The target was the fibronectin type-III domain of human Ephrin type-A receptor 6.

Target sequence: APSLIGVVRKDWASQNSIALSWQAPAFSNGAILDYEIKYYEKEHEQLTYSSTRSKAPSVIITGLKPATKYVFHIRVRTATGYSGYSQKFEFETGDE

Starting nanobody, numbered sequentially: EVQLVESGGGLVQAGGSLRLSCVASGITDSLLFMAWYRQPPGNERDWVATIIVDLPLYADSVKGRFTVSRDNAKNTLYLQMNSLEPEDTATYYCWDQLNQIWGQGTLVTVSS

Computed backbone of the complex, before any changes:
Amino acid sequence: APSLIGVVRKDWASQNSIALSWQAPAFSNGAILDYEIKYYEKEHEQLTYSSTRSKAPSVIITGLKPATKYVFHIRVRTATGYSGYSQKFEFETGDE
Amino acid sequence: EVQLVESGGGLVQAGGSLRLSCVASGITDSLLFMAWYRQPPGNERDWVATIIVDLPLYADSVKGRFTVSRDNAKNTLYLQMNSLEPEDTATYYCWDQLNQIWGQGTLVTVSS
């Protein structure tokens, strides 16, 4: 299986968006197809759990609430399967 | 309506350089979350470079050779491609991630 995504950075945030980047896994057992980003509002995990995909080691998540903490974790998909999820990272949107 | 138009492609010998341009028109806030992709003949569209505000990110295959940049006064995204290799032959597309819009593509052919 591919190695885990290690560090996820918040590159930018607005009141309703967060842009993230990370490094590709050190070992991947084949070509990387995409990344799956799962996230949720910290205070409402079960109600707000969502996912999106990106071919790049980066993503912008839109439609978020201002001044709100979100939790993210990421896995990589290869032809041979998925990695485990990264550790969870908490990032906050900006104020209004 | 936002539209993206790429230009600057052409035929170049290996080792050469090209600069691609992507001009945005229509109602745009800014070119904050833009990317370049390429589609080699007969293959899927692959990620090349992304610019997030002022942070550039590059695919491993182009690091050190390609530079993405933006000129907000001209609503233009650039891709400077140096040390071109035959494997760089592809149609290059710009991508506006926020608006989910692709350009029409510009063909780059790198001869050996």

All structures and binding outcomes here were computed, not measured.

The first variant, Thr50 to Gly with Leu55 to Tyr in CDR2, was predicted to bind more weakly than the baseline, the starting nanobody. Thr50 had grazed the target's Ala56 and Ser58, and Leu55 had rested against its Asp11. Glycine can loosen a backbone and tyrosine needs extra room, but no reliable pose emerged to implicate either.

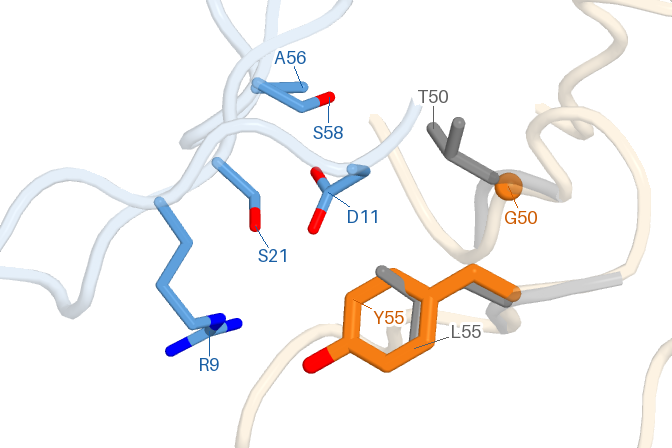
Leu55 to Tyr and Thr50 to Gly laid onto the earlier pose near target Arg9, Asp11, Ser21, Ala56 and Ser58, with old side chains gray, new ones orange and target residues blue. In every panel, a dashed line is a polar contact in that particular model; the discussion ignores those that don't recur across predictions.

With Leu57 to Asn in CDR2 and Leu98 to Phe in CDR3, the modelled complex appeared less stable than the baseline. Leu57 had lightly touched the target's Arg9, Ser21, Pro57 and Ser58, while Leu98 had skimmed its Thr62. The variant could not be placed with confidence, leaving the cause open.

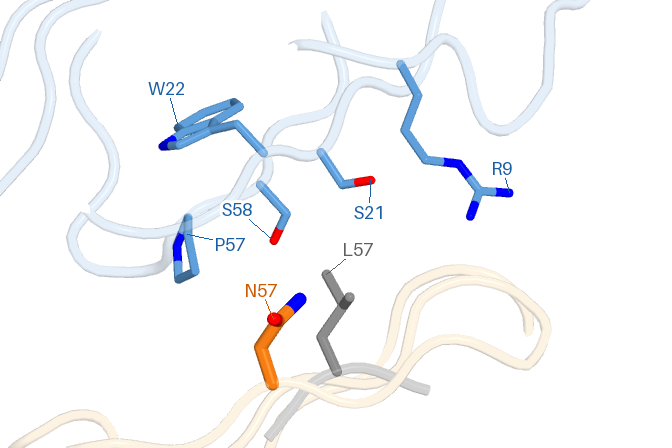
Leu57 to Asn near target Arg9, Ser21, Pro57 and Ser58.

A nanobody carrying Phe33 to Tyr in CDR1 and Thr50 to Gln underperformed the baseline in predicted binding. Phe33 had packed against the target's Trp12 and Ile60, nonpolar partners that may poorly accommodate a hydroxyl. The longer glutamine could equally have been responsible, and the pose was uncertain.

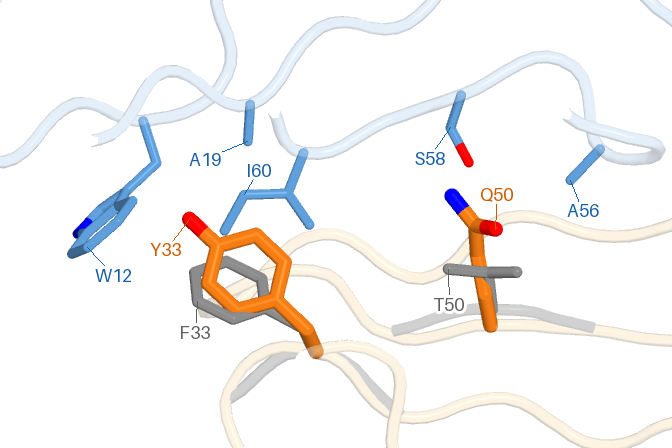
Phe33 to Tyr and Thr50 to Gln laid onto the earlier pose near target Trp12, Ala56, Ser58 and Ile60.

Against the baseline, Leu32 to Tyr plus Phe33 to Thr came out weaker in the prediction. Leu32 had only brushed the target's Trp12, so removing the well-packed ring at binder position 33 seemed the likelier cost, though no dependable pose confirmed it.

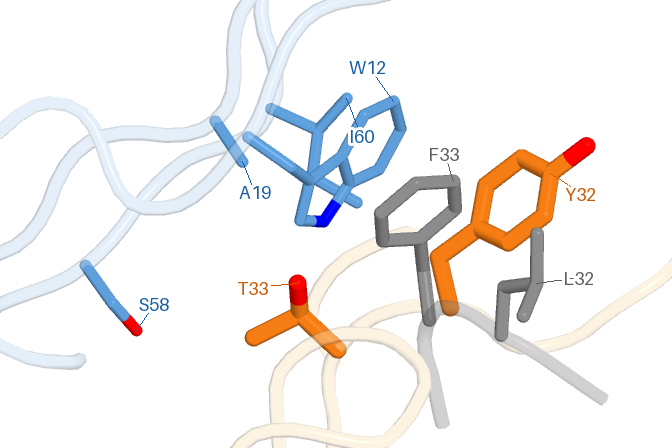
Phe33 to Thr and Leu32 to Tyr near target Trp12, Ala19 and Ile60.

The Leu55 to Arg variant was expected to bind more strongly than the baseline and replaced it. Where leucine had merely packed against the target's Asp11, arginine formed a salt bridge with it and a hydrogen bond to the target's Ser21. It also lay against the target's Arg9, despite their like charges, and binder Ile52 gained packing on that same Asp11. A long, charged side chain plausibly suited this polar stretch of sheet.

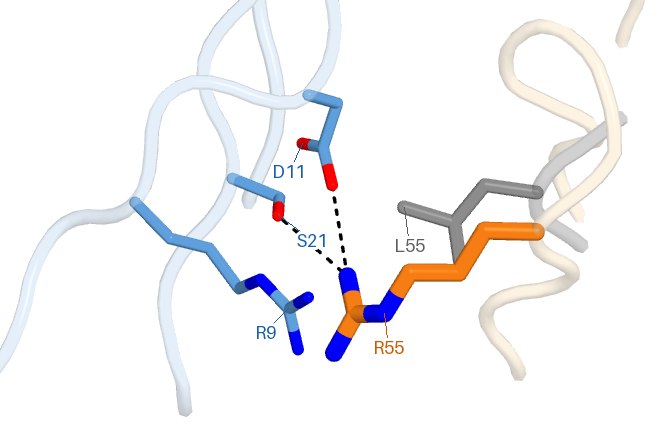
Leu55 to Arg near target Arg9, Asp11 and Ser21.

With Phe33 to Trp alone, the computed complex looked far less stable than the new baseline. Phe33 had been nestled among the target's Trp12, Ala19 and Ile60, and the tryptophan variant had no trustworthy pose. The larger double ring probably did not fit that space.

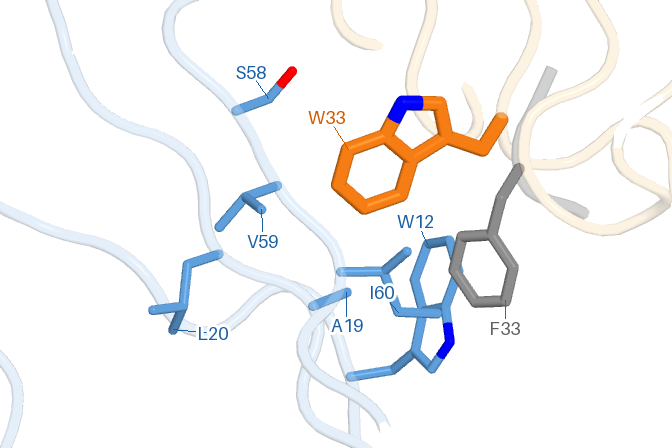
Phe33 to Trp near target Trp12, Ala19 and Ile60.

The binder with Ile52 to Leu and Leu57 to Phe, both in CDR2, fell short of the baseline in predicted binding. Leu52 kept the packing on the target's Asp11, and Phe57 turned glancing contacts into packing on the target's Ser21 and Pro57. However, binder Val53 lost its hold on the target's Trp12, which may have outweighed the gain.

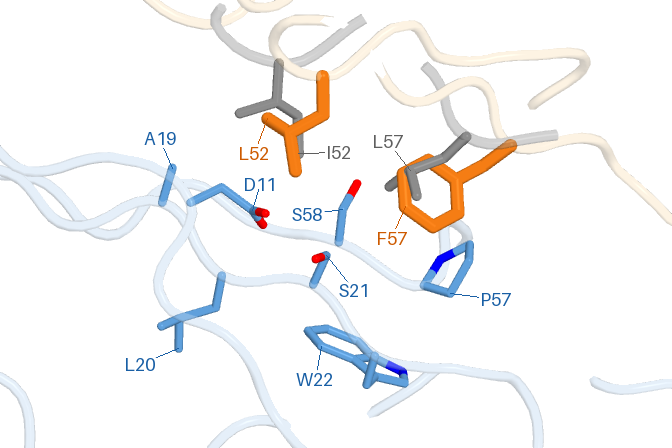
Ile52 to Leu and Leu57 to Phe near target Asp11, Ser21 and Pro57.

For Leu57 to Ile with Leu98 to His, the prediction was weaker binding than the baseline. Ile57 grazed the target's Ser21, Pro57 and Ser58 just as leucine had. His98 kept a faint contact with the target's Ile60 but lost the one with Thr62. Such small shifts did not clearly explain the result.

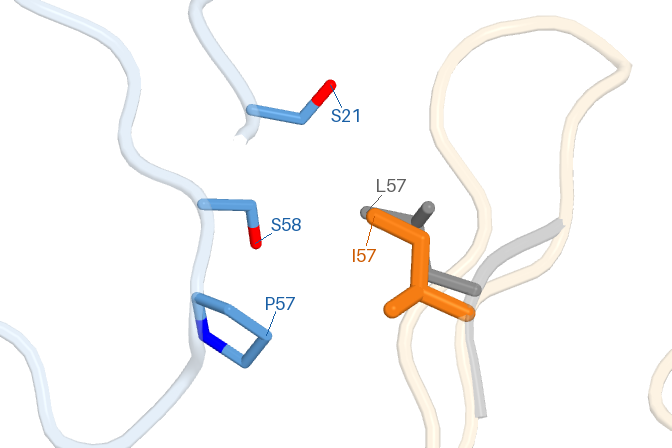
Leu57 to Ile near target Ser21, Pro57 and Ser58.

The variant combining Phe33 to Ile with Val53 to Leu in CDR2 was predicted to bind far more weakly than the baseline. Both original residues had packed on the target's Trp12, and no convincing pose remained. The replacements were still hydrophobic, suggesting that shape mattered at one or both positions.

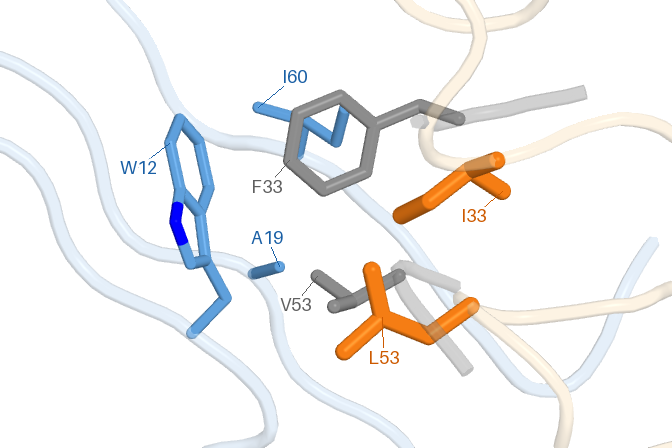
Phe33 to Ile and Val53 to Leu near target Trp12, Ala19 and Ile60.

Carrying only Thr50 to Ala, the modelled complex appeared less stable than the baseline, and its pose was unreliable. The threonine's slight contacts with the target's Ala56 and Ser58 hardly accounted for that. Its branched side chain may have helped support the binder's own surface.

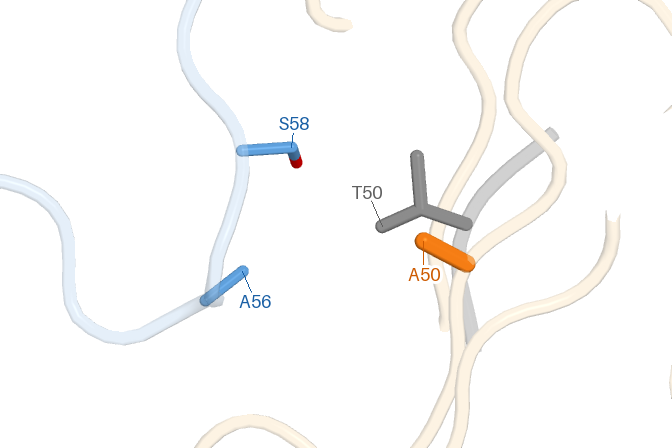
Thr50 to Ala near target Ala56 and Ser58.

A binder with Phe33 to Trp and Leu57 to Arg trailed far behind the baseline in computed binding, with no credible pose. Tryptophan alone had already produced a large drop, so this said little about arginine beside the target's Ser21 and Pro57, except that it brought no rescue.

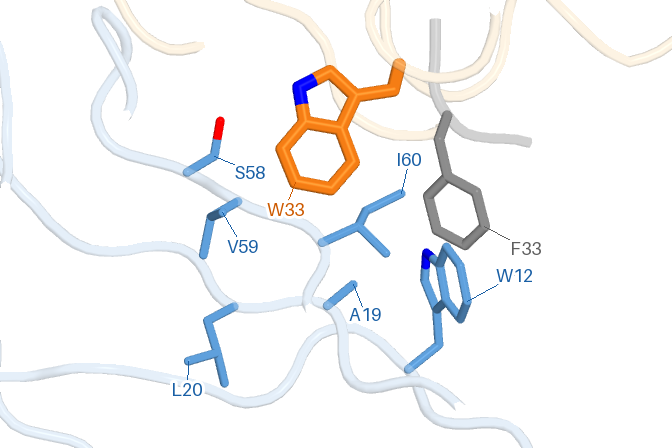
Phe33 to Trp near target Trp12, Ala19 and Ile60.

Set against the baseline, Arg55 to Leu plus Pro56 to Lys in CDR2 was predicted to be about equivalent, and the baseline stayed. Leu55 only brushed the target's Asp11 and Ser21, giving up the salt bridge and hydrogen bond, while neither residue at binder position 56 made steady contact. The contacts did not explain the tie. Lysine may have restored a useful positive charge, but evidently the salt bridge was not indispensable.

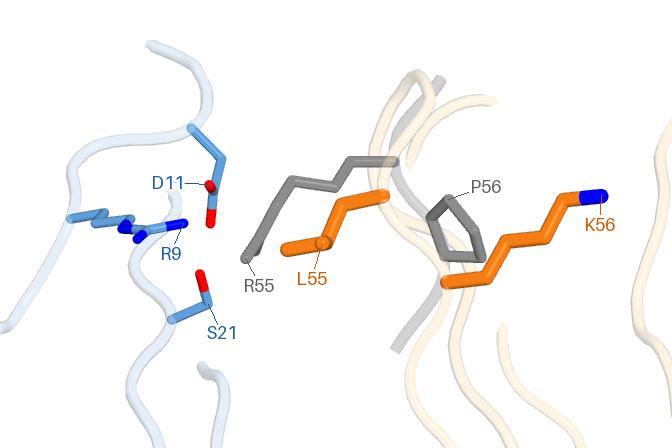
Arg55 to Leu and Pro56 to Lys near target Arg9, Asp11 and Ser21.

The Ile52 to Thr and Arg55 to Lys variant was expected to bind far more weakly than the baseline and had no well-defined pose. Both original side chains had met the target's Asp11. Since even leucine had been tolerated at binder position 55, the smaller, more polar Thr52 was a reasonable suspect, although it was never tested alone.

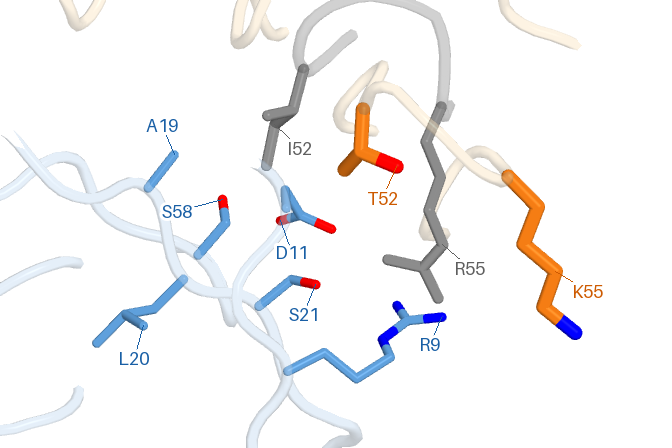
Arg55 to Lys and Ile52 to Thr near target Arg9, Asp11 and Ser21.

With Phe33 to Thr and Thr50 to Ala, the predicted complex looked less stable than the baseline. The nanobody adopted a different pose, in which Thr33 had no consistent partner and Ala50 just reached the target's Thr62. Losing the ring's packing on the target's Trp12, Ala19 and Ile60 may have allowed the shift, though Ala50 had also been unfavorable by itself.

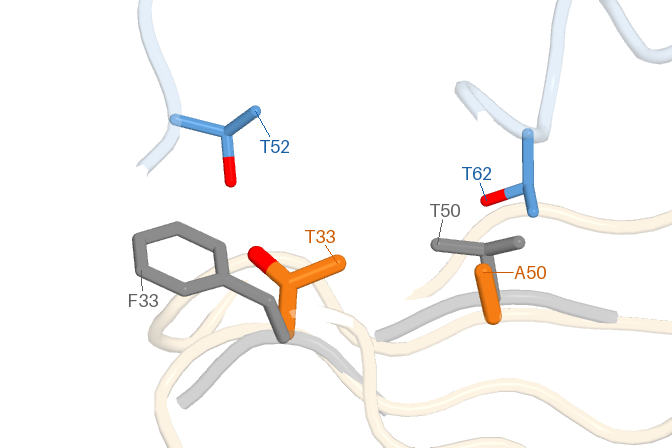
Phe33 to Thr and Thr50 to Ala, with the old binder laid onto the new pose, near target Thr52 and Thr62.

The nanobody carrying Phe33 to Trp and, in CDR3, Gln97 to Arg did far worse than the baseline in modelled binding. Gln97 had packed on the target's Ile60, an unpromising partner for a charge. The pose was unresolved, however, and tryptophan alone could have explained the drop.

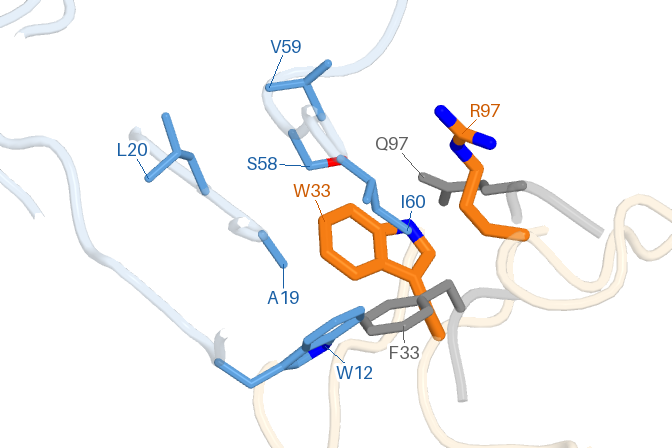
Phe33 to Trp and Gln97 to Arg near target Trp12, Ala19 and Ile60.

Relative to the baseline, Phe33 to Tyr with Gln97 to Trp was far weaker in the prediction. Both substitutions enlarged residues that had already packed on the target's Ile60. Crowding was plausible, but there was no secure pose in which to check it.

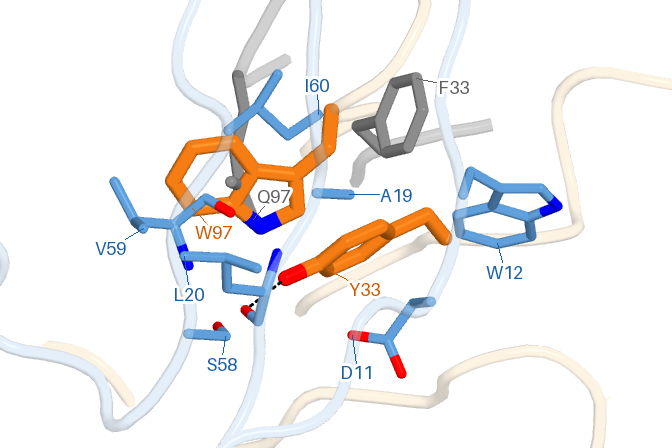
Phe33 to Tyr and Gln97 to Trp near target Trp12, Ala19 and Ile60.

The variant with Asp29 to Arg in CDR1 and Leu98 to Phe was predicted to bind more strongly than the baseline, and both substitutions were carried forward. Leu98 had only skimmed the target's Ile60 and Thr62, whereas the broader Phe98 packed against Ile60. Binder position 29 made no steady contact before or after, though reversing its charge could have acted at a distance. Phe98 had also appeared in a weaker variant, with Asn57 on the starting nanobody, so it could not take sole credit.

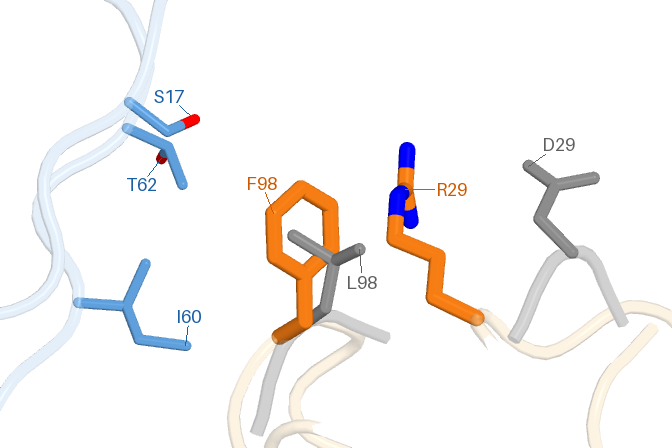
Leu98 to Phe and Asp29 to Arg, with target Ser17, Ile60 and Thr62 drawn.

Carrying Leu32 to Ile and Gln97 to Ala, the computed complex appeared more stable than that baseline, and both were kept. Ile32 packed on the target's Trp12, where Leu32 had by then made no lasting contact, while Ala97 retained only a light touch on the target's Ile60. Binder Phe33 left that Trp12 and gained packing on the target's Ser58 and Val59. The smaller alanine may have let the neighboring side chains settle, but the two substitutions were not separated.

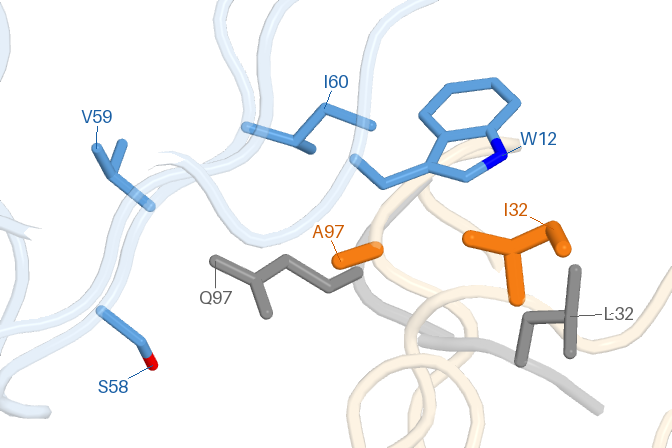
Gln97 to Ala and Leu32 to Ile near target Trp12, Ser58, Val59 and Ile60.

That variant was the best overall, with a confidently modelled interface and far better predicted binding than the start. It carried Asp29 to Arg, Leu32 to Ile, Leu55 to Arg, Gln97 to Ala and Leu98 to Phe.

Final sequence: EVQLVESGGGLVQAGGSLRLSCVASGITRSLIFMAWYRQPPGNERDWVATIIVDRPLYADSVKGRFTVSRDNAKNTLYLQMNSLEPEDTATYYCWDAFNQIWGQGTLVTVSS

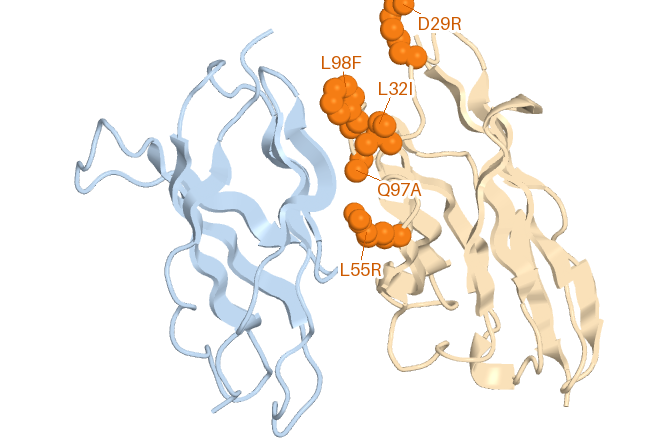
The whole final complex, with the target pale blue, the binder pale orange and side chains that differ from the start as orange spheres.

Overall, the predictions favored closely fitted hydrophobic side chains over the target's sheet around Trp12 and Ile60. Binder Ile32, Val53 and Phe98 covered Trp12, with Phe98 also reaching Ile60, while binder Phe33 lay on the target's Ala19, Ser58, Val59 and Ile60. The binder's unchanged framework held the target's adjoining loop: Glu44 made a salt bridge and Arg45 a backbone hydrogen bond with target Lys55, and Trp47 packed along target Lys55, Ala56 and Pro57.

At the polar end, the models favored binder Ile52 against the target's Asp11, and arginine at binder position 55. That arginine's salt bridge and hydrogen bond were no longer evident in the final model, which kept its packing on target Arg9. A small residue at binder position 97 and arginine at 29 were favored only as parts of pairs.

The clearest thing to avoid was replacing binder Phe33, since every variant that did so had weaker predicted binding, and tryptophan was enough alone. Shrinking binder Thr50 was also disfavored, as were changes to binder Ile52, Val53 and Leu57 and bulky residues at 97, although these last were seen only alongside other substitutions.